Changing a minibinder against an (S)-ureidoglycine aminohydrolase cupin domain-containing protein

The target was an (S)-ureidoglycine aminohydrolase cupin domain-containing protein, or possibly one domain of it. The site spanned strands, loops and a short helical stretch.

Target sequence: MSGEQAGGQADALRLVAGALTDAPGLALEHEPVAADQVVAGAPTTGYLALDESDAGEIGVWEMSVGAMRDVEVDEVFVVLAGDATVEFESPALAPIELRPGSVVRLEAGMQTVWTVREALRKVFISR

Starting binder, 63 residues: QVVNEESKASKILKIVILIVNLLEALHKAGILTEEEFEELMEQVMRFYRHFKRHHHRQQQQQQ

Computed backbone of the complex, before any changes:
Amino acid sequence: MSGEQAGGQADALRLVAGALTDAPGLALEHEPVAADQVVAGAPTTGYLALDESDAGEIGVWEMSVGAMRDVEVDEVFVVLAGDATVEFESPALAPIELRPGSVVRLEAGMQTVWTVREALRKVFISR
Amino acid sequence: QVVNEESKASKILKIVILIVNLLEALHKAGILTEEEFEELMEQVMRFYRHFKRHHHRQQQQQQ
């Protein structure tokens, strides 16, 4: 925690009932993908939590052009923008092609390779 | 790429992959039931998610 008051806020991070969040328009700070996680190029990722509760998390995630490997958590996501392929190294599943409007469920422990050809942004809901 | 001075995040990812592979092997061999496999996997990935989120928030606070 920085020097600001952390756990002192009255509320957990929650989306406001009845209010709109413009997920495509949010500014996300990116950081480089760690070198031994990179498969190709020099991708960066960004992340912003929108809602955190006992039921889980809703957030926005983004990846720039490039390829990286990862291990997934349980989540469902909807693609807002971009063009990408997700390959499944484990379990052995056919690759999927992502485009705006794609809806995907990932299970904890899936080992994946993300190859992004146009910067990919998704809204995710994870438990 | 030289892996001589791996970051903490890189070391944690490698360890998580090993644990995931072990759980998958135990499940495939019939040693774990489907329910046991899912519960253990969820626990491992919850810890991994925690480390990822803590590290990311620290970097954002510095910027």

The site mixed acidic target residues (E31, D36, E57, D70) with nonpolar or aromatic ones (Y47, V71, V73, A108) and neutral polar ones (Q37, S90, Q111). All structures and binding changes here were computed, and none was confirmed by measurement. The two-helix binder began without a reliable placement on the target. Each mutant was made from the parent sequence, meaning the best design up to that point.

1. I17T/R49S/Q60R changed one residue in the first helix and two in the second, none with assignable contacts. On this binder, the set was predicted to bind about like the parent sequence, and it was not kept. The mutant's placement was also uncertain.

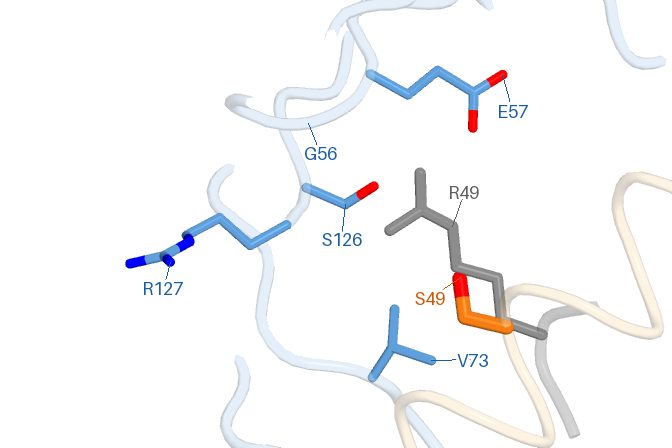
Binder change R49S near target E57, V73 and S126, with the old side chain gray, the new one orange and target residues blue. Dashes in these pictures mark polar contacts in a single prediction; only those that persist from model to model count as bonds in the text.

2. V3I/N21M/M41Q/R53Y altered two residues in each helix, again without known partners. Predicted binding strength seemed lower than for the parent sequence. With no dependable model of the complex, the loss could not be traced to a contact.

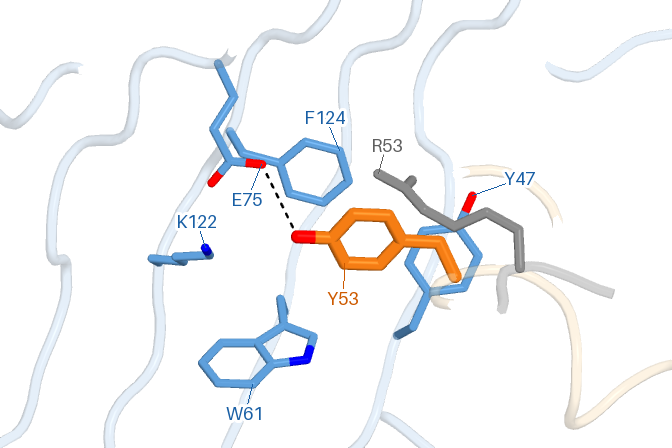
Binder change R53Y near target Y47, W61 and F124, with the old binder laid onto the new pose.

3. Q1L/L13T/K52N/R53V changed the N-terminus, made a first-helix leucine polar and removed two positive charges from the second helix. All told, the mutant was expected to bind more weakly. Losing positive charge may have been unhelpful against an acidic site, but neither design docked clearly enough to tell.

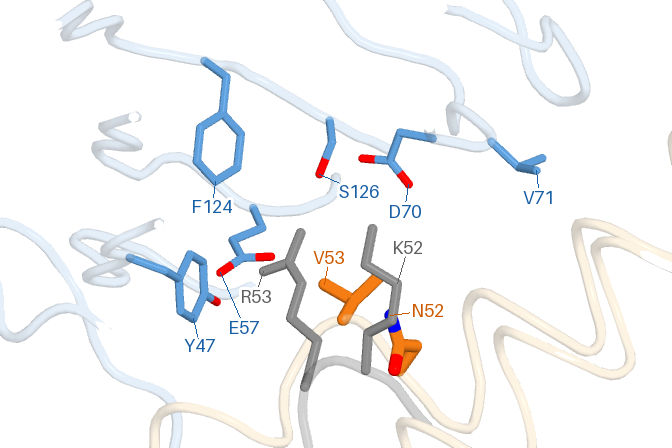
Binder changes R53V/K52N near target Y47, E57 and D70.

4. E24R/Q61E reversed a charge in the first helix and added an acid near the C-terminus. For the complex, this was computed to be roughly affinity-neutral, so the parent sequence stayed. No settled binding mode emerged.

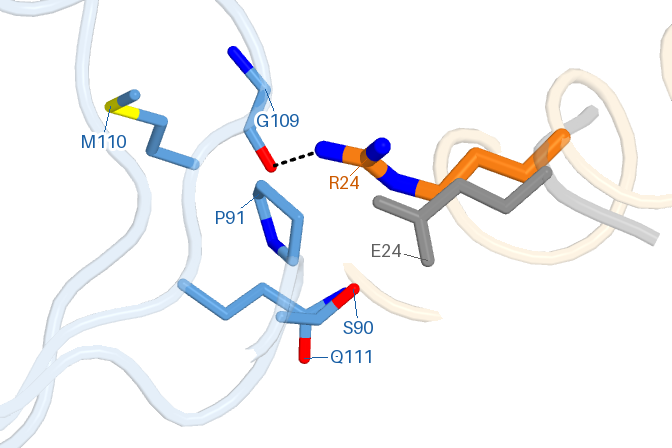
Binder change E24R near target S90, G109 and Q111.

5. V16W/H56Y/Q60L put aromatic or greasy side chains at positions with undefined contacts. The prediction flagged it as probably looser than the parent sequence. The extra hydrophobic surface did not give the binder a definite place to sit.

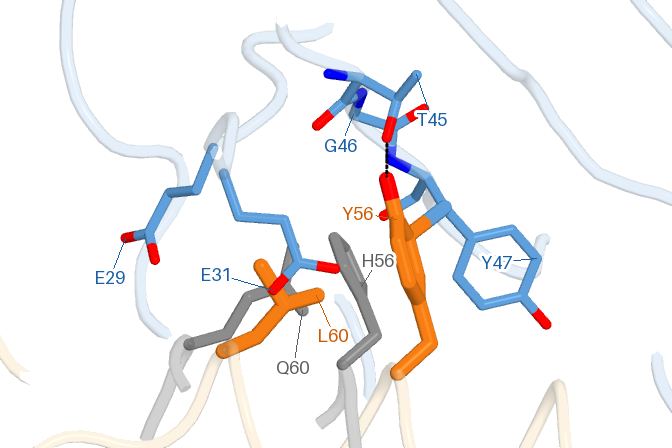
Binder changes H56Y/Q60L near target E29, E31 and Y47.

6. V20Y/R49N/R53M/Q61Y added two tyrosines and removed two second-helix arginines. With these changes in, binding was expected to decrease relative to the parent sequence. Lost positive charge was again a possible cause, with no trustworthy contacts to check it against.

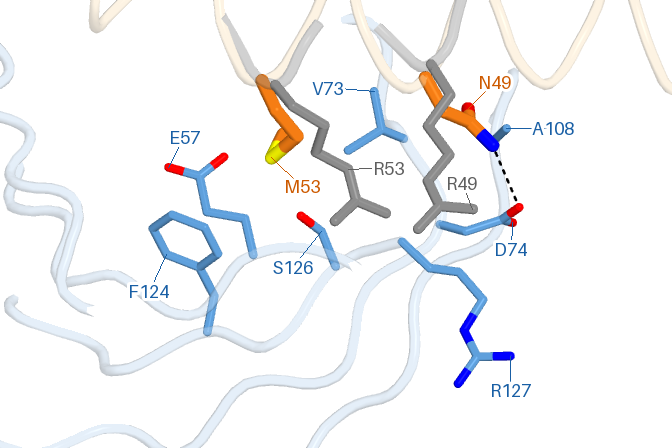
Binder changes R49N/R53M near target E57, V73 and F124, with the old binder laid onto the new pose.

7. E24Y/M45R/H56D replaced a first-helix acid with a ring and put charges into the second helix. This binder was predicted to hold the target more loosely. Its position stayed unresolved, and so did the reason.

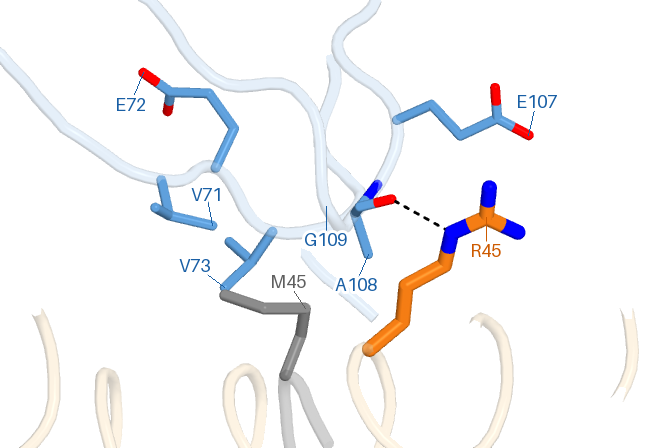
Binder change M45R near target V71, E72 and A108.

8. L13F/E24K changed two first-helix residues that had no established contacts. Predicted binding strength was far higher than for the parent sequence, and both changes were carried forward. The binder now had a well-defined position. Its F13 lay against target D36, Q37, R69 and D70, while its K24 hydrogen-bonded to target S90, Q111 and the G109 backbone. The flat ring probably covered those side chains well, and lysine could donate hydrogen bonds where glutamate could not. Neither change was tested alone, so they shared the credit.

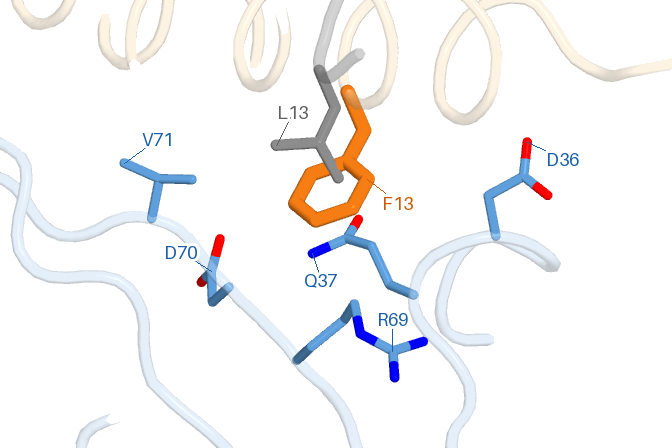
Binder change L13F near target D36, Q37, R69 and D70.

9. F13I/Y48R/R49K replaced that ring, a tyrosine hydrogen-bonded to target D70, and an arginine bonded to target S126 and the R127 backbone. All told, the mutant was predicted to bind far more weakly. It no longer docked reliably, plausibly because each helix had lost an aromatic contact residue.

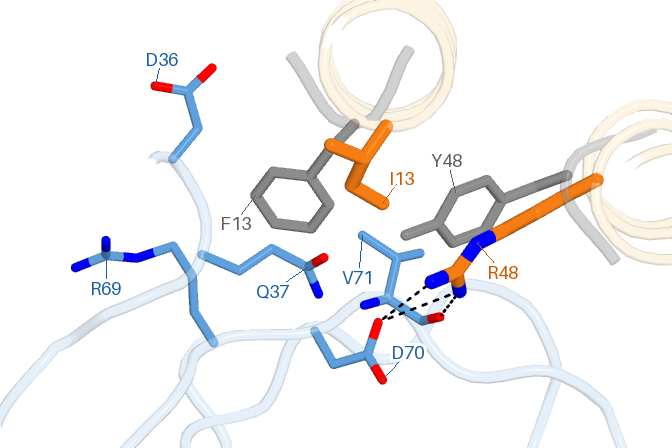
Binder changes F13I/Y48R near target Q37, R69, D70 and V71.

10. S10K/M41L/R49H/H55Y involved both helices. Binder S10 had hydrogen-bonded to the target backbone at A35 and D36, M41 had rested on target A108 and G109, R49 had held target S126 and R127, and H55 had grazed target E31. In the modelled complex, the set was strongly affinity-reducing. Binder L41 kept the same partners and H49 reached target E57 and V73, but Y55 found no stable contact and K10 only leaned on target D36. Binder K14 also lost its salt bridge to that aspartate. Losing serine's short-range backbone bonds was one likely cost.

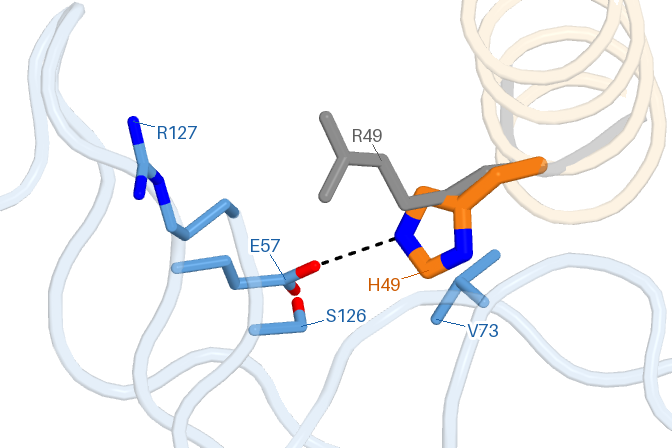
Binder change R49H near target E57, V73, S126 and R127.

11. S10K/N21E/K52E changed the same serine, an asparagine hydrogen-bonded to target Q111, and a lysine salt-bridged to target D70. It was flagged as probably far looser in the prediction. Binder E21 kept the bond to target Q111, but K10 again lacked the backbone bonds and E52 had no lasting partner. An acid at binder position 52 was probably repelled by target D70.

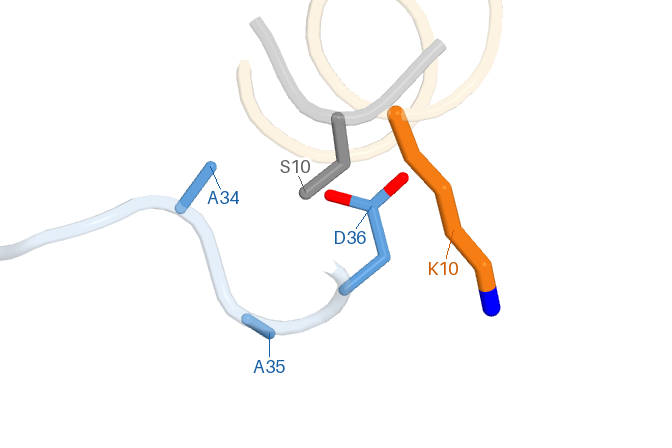
Binder change S10K near target A34, A35 and D36.

12. F13N/K24Q put amides in place of the ring over target D36, Q37, R69 and D70 and the lysine bonded to target S90, G109 and Q111. Once both were made, binding was expected to fall sharply. The binder lost its defined placement, consistent with one or both positions anchoring the first helix.

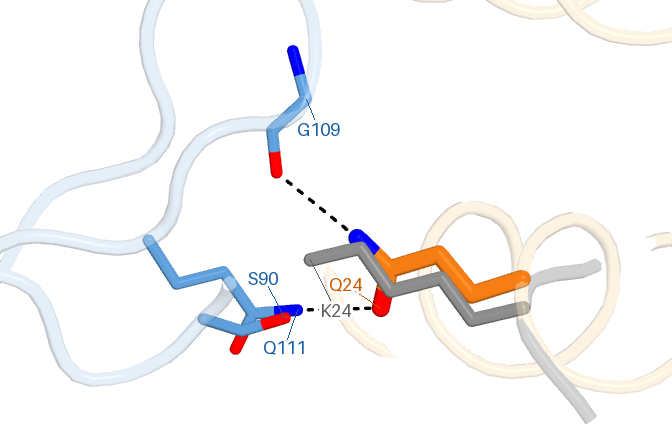
Binder change K24Q near target S90, G109 and Q111.

13. F13N/R49F/Q60K changed the same ring, the arginine at target S126 and R127, and a glutamine with no regular contact. This binder was predicted to bind far more loosely. Its F49 sat against target E57, V73 and F124, and its K60 formed a salt bridge with target E31. However, binder N13 only brushed target D36 and Q37, and binder S10 lost its contacts. Gains along the second helix apparently could not offset a loosened first helix, even with K24 retained.

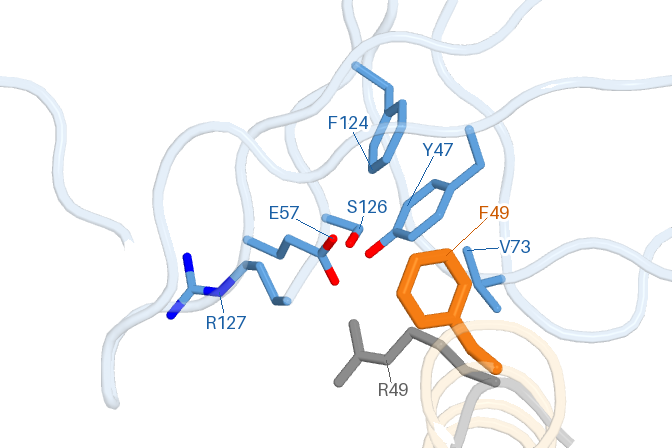
Binder change R49F near target E57, V73 and F124.

14. E6N/Y48W/R49K replaced a first-helix glutamate close to target D36, the tyrosine bonded to target D70, and the arginine at target S126 and R127. Computed binding strength seemed higher, and this became the parent sequence. Binder N6 hydrogen-bonded to the backbone of target V33 and A35 and touched A34. Binder W48 lay against target V71 and bonded to its backbone, while K49 kept the bond to target S126 and met V73. Relief of acid-to-acid repulsion and a larger ring that could still donate a hydrogen bond were both plausible contributors.

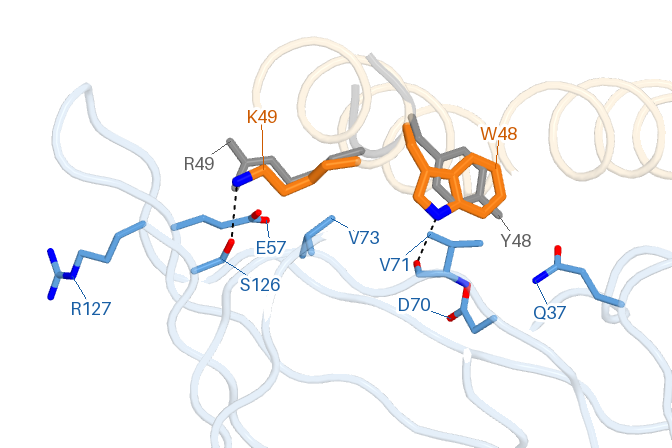
Binder changes R49K/Y48W near target D70, V71, V73 and S126.

15. I17V/H50D/H55Y/Q59M shortened an isoleucine resting on target V71 and Q111 and changed three second-helix residues. Of these, H50 had no persistent contact, H55 lay against target E31, and Q59 skimmed target E29. All told, the mutant was predicted to bind more strongly, and all four changes were kept. Binder Y55 stayed on target E31 and added a hydrogen bond to the P32 backbone, and binder M59 settled against both residues. Binder V17 made only light contact and D50 no steady one, so the gain may have come from the far end of the second helix, though no mutant isolated it.

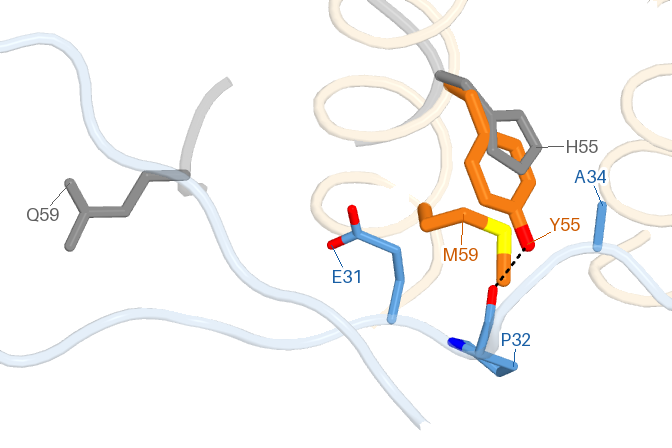
Binder changes Q59M/H55Y near target E31, P32 and A34, with the old binder laid onto the new pose.

16. N6R/F13W/Y55F/H56F replaced the asparagine bonded to target V33 and A35, the first-helix ring, the tyrosine bonded to target P32, and a histidine that bonded to target E31 and touched Y47. For the complex, the set was computed to reduce affinity greatly. Binder R6 formed a salt bridge with target E31, W13 extended to target V71, and F56 spread over target E31 and T45 to Y47. Yet the earlier hydrogen bonds from binder positions 6, 10, 55 and 56 were gone. Added bulk seemed a poor substitute for them, and tryptophan may have pushed nearby S10 off the target.

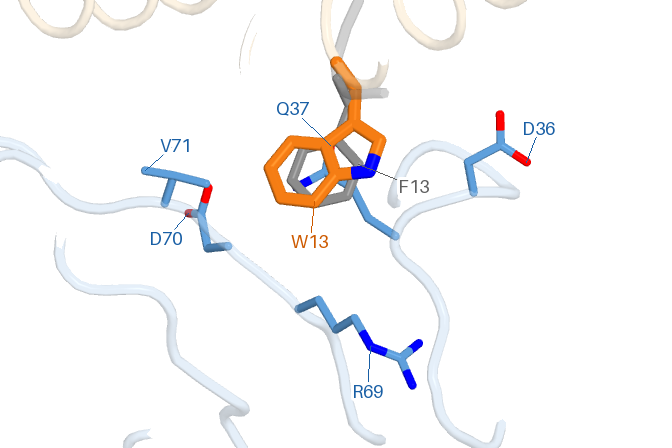
Binder change F13W near target D36, Q37, R69, D70 and V71.

17. R53M/Y55T changed an arginine that hydrogen-bonded to target Y47 and salt-bridged to E57, along with the tyrosine on target E31 and P32. The prediction flagged it as probably far looser than the parent sequence. Binder M53 still touched target Y47 but made neither polar interaction, T55 hardly reached target E31, and M59 slipped off target P32. Both the lost charge and the lost reach could have mattered.

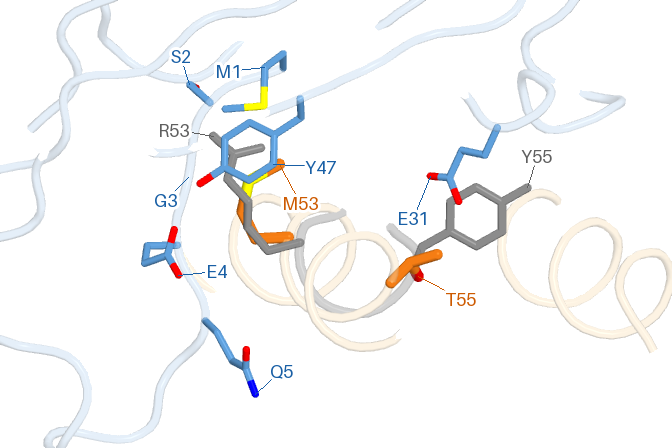
Binder changes R53M/Y55T near target E31, Y47 and the target's N-terminal residues.

The best design overall was mutant 15, carrying E6N/L13F/I17V/E24K/Y48W/R49K/H50D/H55Y/Q59M. It had a confidently modelled interface and was predicted to bind far better than the start.

Final sequence: QVVNENSKASKIFKIVVLIVNLLKALHKAGILTEEEFEELMEQVMRFWKDFKRHYHRQMQQQQ

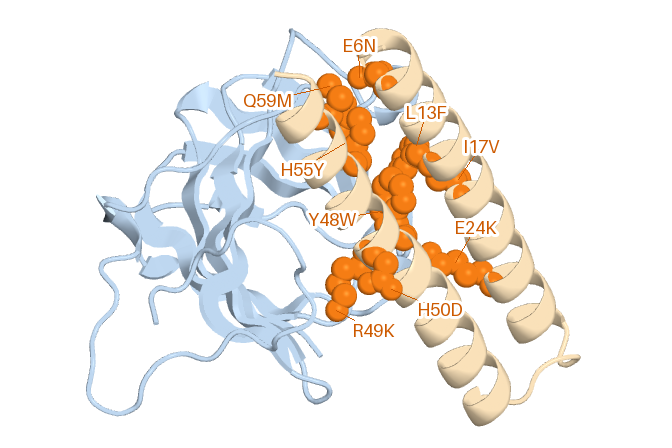
The final complex, with the target pale blue, the binder pale orange and side chains that differ from the start as orange spheres.

On the binder's first helix, the predictions favored small, neutral hydrogen-bonding residues at positions 6 and 10, facing the target backbone from V33 to D36. They also favored phenylalanine at 13, over target D36, Q37, R69 and D70, and lysine at 24, donating to target S90, G109 and Q111.

On the second helix, the favored design covered target V71, A108 and G109 with M41, M45 and W48. Its positive K52 and R53 paired with target D70 and E57, and its Y55, H56 and M59 combined packing with hydrogen bonds around target E31 and P32.

The predictions disfavored mutants that replaced binder F13, put lysine at 10, removed the positive charge at 52 or 53, or took the tyrosine from 55. Changes always came in groups, so each of these preferences was an inference. The broader lesson was to avoid trading well-placed hydrogen bonds for bulk or extra positive charge, even against an acidic site.